# Nanobody variants against Yarrowia YALI0F30899p

The target was YALI0F30899p from Yarrowia: MTHHKNNNKDNHDDELYIEVYQKYLEKAQRLIDEHKVLVVALSWSDACEEIKTCLQTIKGELEPFYLELDKEEAMDRVELQKAFVEITSSNAIPSVFVKGKHIGSGEEVMELFHDKKLSEVLAKAGVELPK

The starting nanobody, numbered sequentially along its chain, was: EVQLVESGGGLVQPGGSLRLSCAASGFTISYLTMSWVRQAPGKGLEWIGRIPLNGDTDYNPSLESLVTISRDNSKNTLYLQMNSLRAEDTATYYCARNKPGQLAPGISALAYWGQGTTVTVSS

The two are predicted to dock like this:
């Protein structure tokens, strides 16, 4: 493969895109930081519904924020999804963050729940749970 | 102007080690997955590996024991550490900027390339 060189127009467009992408990366990080529990979700997904049901069984003040990407405007949906993929190195949805930390995919969280380890993981992340 | 400039190549004896650098300008490397690839004389491109934002590096399994990718965000610089070098590691080494949000390994995920630095492993 030869080295590819962008012409001036292509290079300029890449720079503008990178600036837009950086803003969405910052927005994704802000959403992660602003919510005790953030679930990156799709409103039509059975896996996301399982997570909602699972988290409802946890007593306490979880109050998860469900970012339903399919309800975002098209550009936000695409660019936020890319940002979360970049942050987590995963394209899994749902994706669960607790107190700023990526806990895992919906599948991984459901495994923790079935193994009766989810409350322990939430507590270790800093979520206070009733006894 | 976006640029990736590799350096640190040269002649090294078999069994030796070498650290390559890739200085980036015109963008900030901490916002993107960055990769290394190489091309031996007369051969096709070989993907070496990448470092994503979370730092969980991902390597070509055939090279994993020989290489380490790291970066210094304060210097906007990507590194490739190579150890136990062999004659077959003679190649031109390129750093590259990945397409945002692309998880697929390999060269298809790369958006922009440096000019390359040449490593020759010979006694």

All structures and outcomes here were computed, and binding was never measured.

## CDR2 and CDR3 around target residue E86

The first step made the swap L53W in the binder's CDR2, and predicted affinity decreased. L53 had rested against target L25 and E86, whereas the tryptophan variant could not be placed reliably. The large indole ring may have been too bulky for that space. The starting design remained the current lead.

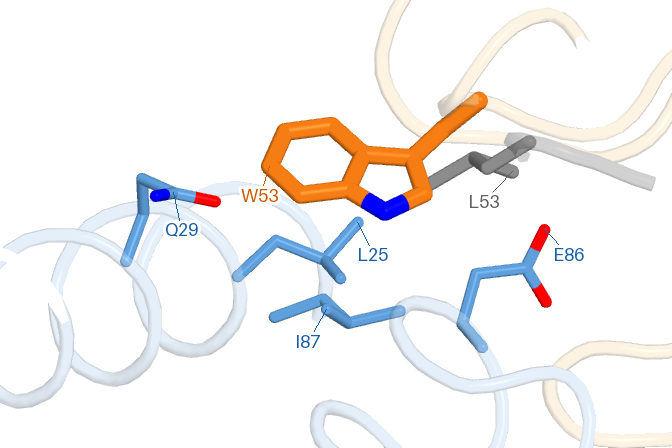
L53W is shown with target L25, Q29, E86 and I87, with the old side chain gray, the new one orange and target residues blue. Here and below, any dashes link polar atoms that lie close in one sampled model; the discussion ignores those that don't recur across predictions.

L103W, in CDR3, lowered predicted affinity and was dropped. The leucine had lain across target V85, S89, S90 and N91, where a helix runs into a loop. With tryptophan, no dependable binding arrangement emerged, so crowding was only a possible explanation.

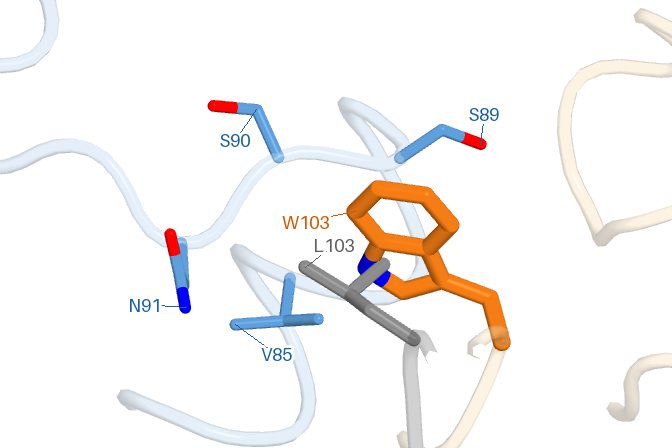
The L103W variant is laid onto the earlier pose beside target V85, S89, S90 and N91.

## CDR1 and CDR3 along the target's helices

The next step combined L32F in CDR1 with G101L and A111G in CDR3. Predicted affinity increased, and this variant became the current lead. F32 met target I18 and Y21, as leucine had. L101 kept glycine's backbone hydrogen bond to target E86 and added packing against K82, V85 and E86, while the G111 backbone bonded to target N11, where alanine had made no lasting contact. Elsewhere, binder Y31 gained a backbone hydrogen bond to target Y21, and binder T33 lost its backbone bond to E86. This step alone could not apportion the credit.

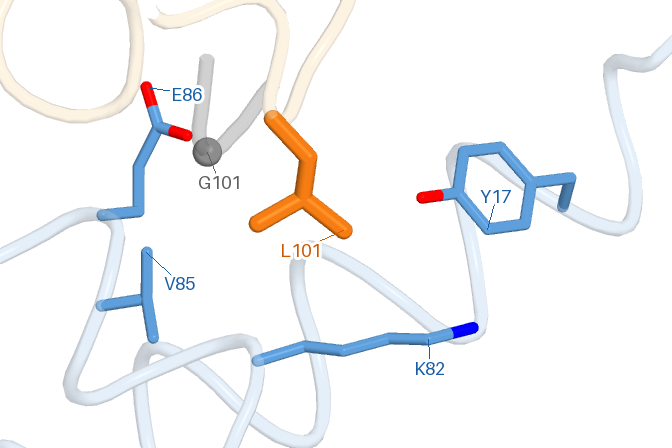
G101L is shown with target Y17, K82, V85 and E86.

With P100M, L101D and Y112N together in CDR3, predicted affinity decreased sharply. P100 had sat against target Y17 and Y21, L101 against K82, V85 and E86, and Y112 against N8; the variant's placement was uncertain. Losing proline's rigidity or bringing aspartate near the acidic E86 could each have hurt. None of the swaps was kept.

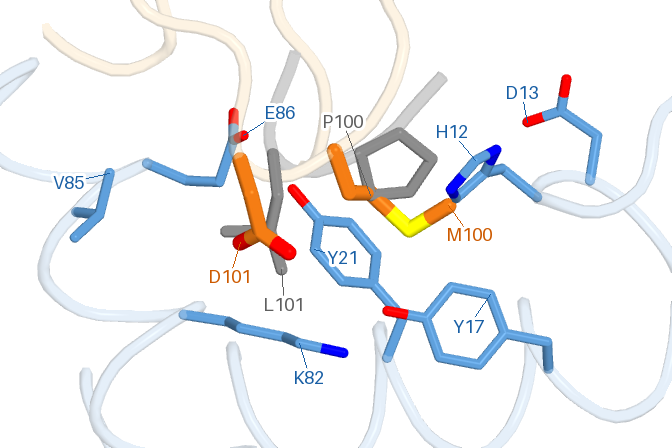
P100M and L101D appear with target residues including Y17, Y21, K82 and E86.

F32L in CDR1, joined by K99M and L103I in CDR3, brought a large decrease in predicted affinity and left the current lead in place. F32 had touched target I18 and Y21, L103 had touched V85 and S89, and K99 had lacked a regular partner. The variant gave no trustworthy complex from which to identify the damaging swap.

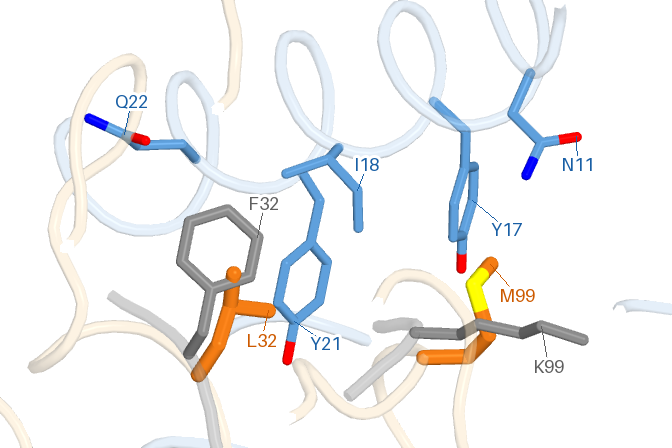
F32L and K99M are drawn near target N11, Y17, I18, Y21 and Q22.

## CDR3 at the edges of the site

L103G left predicted affinity about the same and was not adopted. Glycine gave up the packing against target V85 and S89. Binder Y31 also lost a hydrogen bond to target E26, while binder Y94 gained contact with target H4. The leucine side chain apparently contributed little, despite lying in the interface.

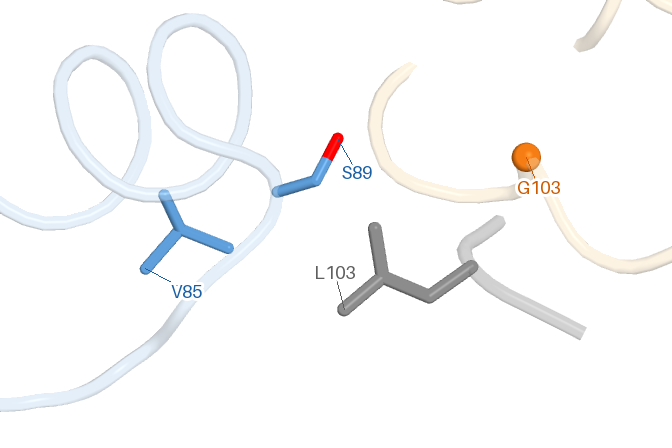
L103G is shown beside target V85 and S89.

G111E increased predicted affinity and was carried forward. Glycine's backbone bond to target N11 disappeared, and the glutamate sat near target D13, normally an unfavorable pairing of like charges. However, the binder also shifted, its R97 forming a salt bridge with D13 and its L103 reaching target S90. The gain may have come from this rearrangement, since the glutamate's own contacts did not explain it.

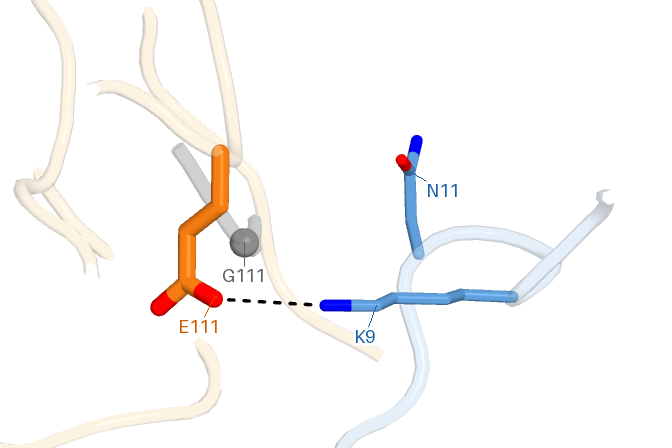
G111E is shown with target K9 and N11.

## Contacts across the three CDRs

The step combining L53V in CDR2 with Q102G and I107L in CDR3 greatly decreased predicted affinity and was set aside. Valine still touched target E86 and I87 but no longer reached L25. Q102 had only grazed E86, and neither G102 nor either residue at 107 held a steady contact. Binder L101 also lost its packing against E86, and new hydrogen bonds from binder V2 and T33 did not compensate. The lost hydrophobic contact with L25 was a plausible cause, though L53V was not tested alone.

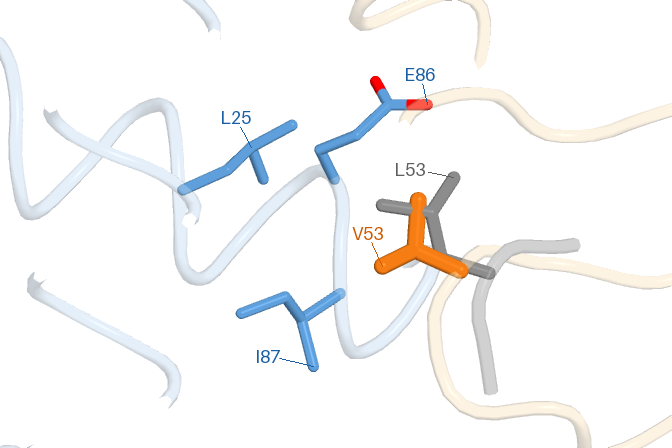
L53V appears with target L25, E86 and I87.

When F32L was made by itself, predicted affinity decreased steeply, so phenylalanine stayed. Its ring had lain against target I18 and Y21, and the leucine variant had no reliable position on the target. Leucine had reached those same residues in the starting design, which suggested that the broad aromatic face simply fitted them better. This swap could also have accounted for the earlier loss alongside K99M and L103I.

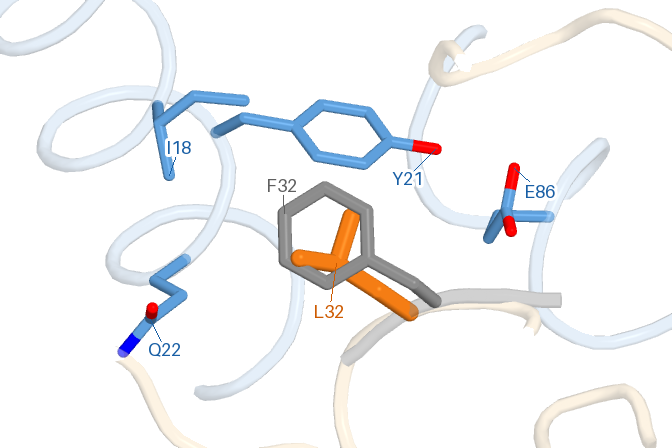
F32L is drawn with target I18, Y21, Q22 and E86.

N54S in CDR2 with E111S and Y112S in CDR3 produced a large decrease in predicted affinity, and the serines were discarded. N54 had hydrogen-bonded to the backbone of target I87, which S54 only brushed. Y112 had packed against target N11 and bonded to the H12 backbone and D13, whereas neither S111 nor S112 engaged the target consistently. The binder moved, and its R97 lost the salt bridge to D13. Several of these losses probably added up.

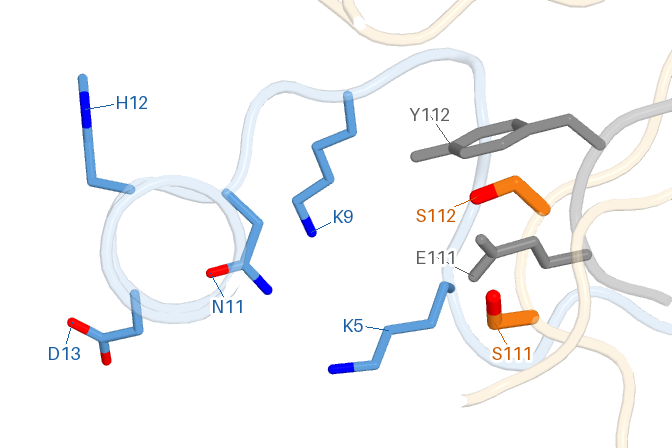
Y112S and E111S are shown with target K5, K9, N11, H12 and D13.

L101G restored the starting residue in CDR3, and predicted affinity increased, giving a new current lead. Leucine's packing against target K82, V85 and E86 vanished, but the backbone bond to E86 survived. As the binder resettled, its F27 met target I18, its T33 bonded to E86, and its R97 exchanged target D13 for D14. Glycine may have allowed a better overall fit, and the earlier gain that included G101L probably came from the accompanying swaps.

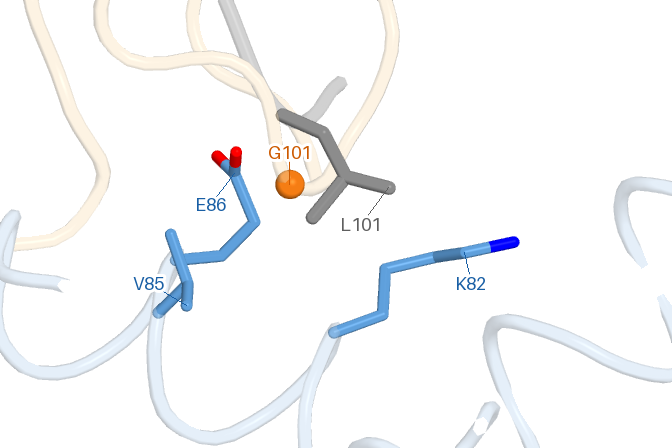
L101G is shown beside target K82, V85 and E86.

## The aromatic side chains of CDR1

After F27M and Y31N in CDR1 and K99Y in CDR3, predicted affinity decreased greatly, and the current lead was retained. F27 had contacted target I18, Y31 had spread over Q22, L25 and E26, and K99 had skimmed E86. None of the replacements kept a stable contact. The binder shifted, separating its R97 from target D14 and its E111 from target Y17. Removing the CDR1 rings was a likely cause, although K99Y could not be excluded.

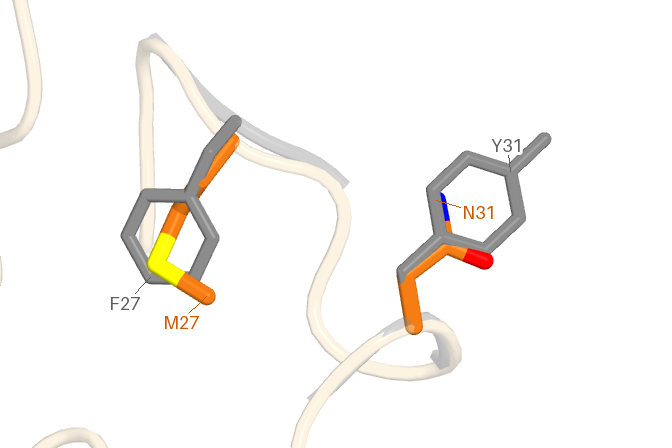
Y31N and F27M are shown with the old binder laid onto the new pose.

Y31G alone decreased predicted affinity and was not kept. Glycine preserved the backbone hydrogen bond to target Y21 but lost the packing against Q22, L25 and E26 and the hydrogen bond to E26. That pointed to a real role for the tyrosine side chain, which offers both a flat surface and a polar tip.

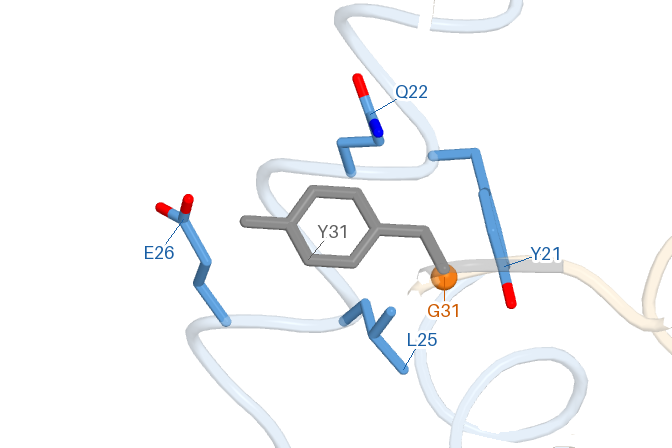
Y31G appears with target Y21, Q22, L25 and E26.

## The polar rim and the helical center

N54S, now by itself in CDR2, made no appreciable difference to predicted affinity, and asparagine stayed. In the current lead, N54 only brushed target I87, T88 and S89, and serine similarly grazed S89. With the earlier bond to I87 already absent, there seemed little to lose.

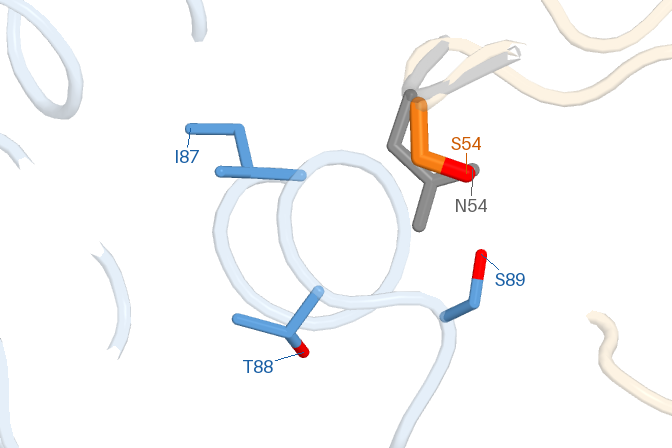
N54S is drawn beside target I87, T88 and S89.

The CDR3 swap E111L decreased predicted affinity, so glutamate remained. In the current lead's pose, E111 formed a salt bridge with target K9 and both hydrogen-bonded to and rested against Y17. Leucine made only glancing contact with target N8 and D14, and target I18 passed from binder F27 to F32. The loss probably reflected a nonpolar side chain's inability to replace the carboxylate's interactions.

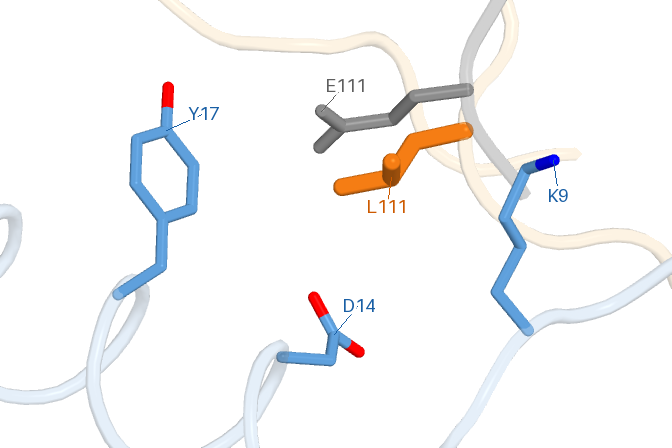
E111L is shown with target K9, D14 and Y17.

Combining F32W, L53Y and P100H, one in each CDR, sharply decreased predicted affinity. F32 had contacted target Y21, L53 had met L25, E86 and I87, and P100 had nestled among Y17, Y21, K82 and E86. The variant could not be positioned with confidence and was dropped. Every replacement was larger, suggesting overcrowding, but their effects could not be separated.

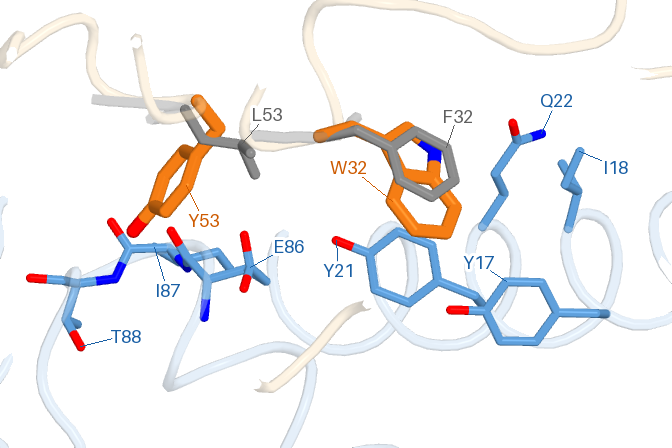
L53Y and F32W are laid onto the earlier pose near target residues including I18, Y21, E86 and I87.

## The whole interface

The best design was the one produced by L101G. It differed from the start only by L32F and A111E, and its predicted affinity was far higher, with a confidently modelled interface.

Its sequence was: EVQLVESGGGLVQPGGSLRLSCAASGFTISYFTMSWVRQAPGKGLEWIGRIPLNGDTDYNPSLESLVTISRDNSKNTLYLQMNSLRAEDTATYYCARNKPGQLAPGISALEYWGQGTTVTVSS

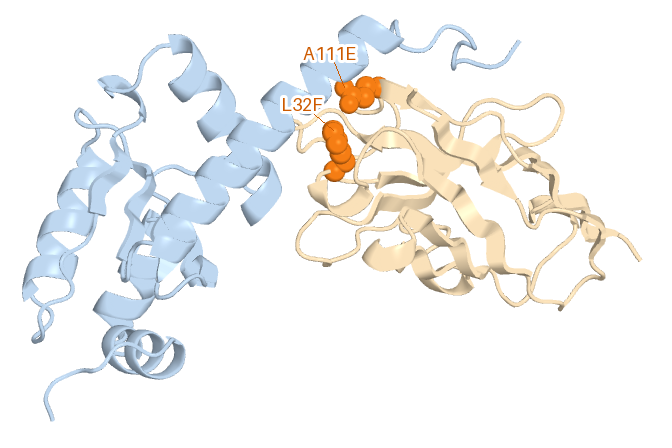
The final complex is shown with the target pale blue, the binder pale orange and the side chains that differ from the start as orange spheres.

The predictions favored an aromatic CDR1 against the target's helical surface from I18 to E26. Single swaps supported phenylalanine at binder position 32 most strongly, followed by tyrosine at 31. They also favored glycine over leucine at 101, whose backbone joined binder T33 in bonding to target E86, and glutamate at 111, facing target K9 and Y17. Binder L53 suited a medium-sized hydrophobic role between target L25 and I87. Binder F27, P100 and Y112 looked worth preserving, though they were changed only in combinations, and R97, paired with target D14, was never varied.

The predictions disfavored stripping the CDR1 rings, placing tryptophan at binder position 53 or 103, and replacing E111 with leucine. Smaller side chains were tolerated at 54 and 103, while extra bulk at 101 added contacts yet gave lower predicted affinity.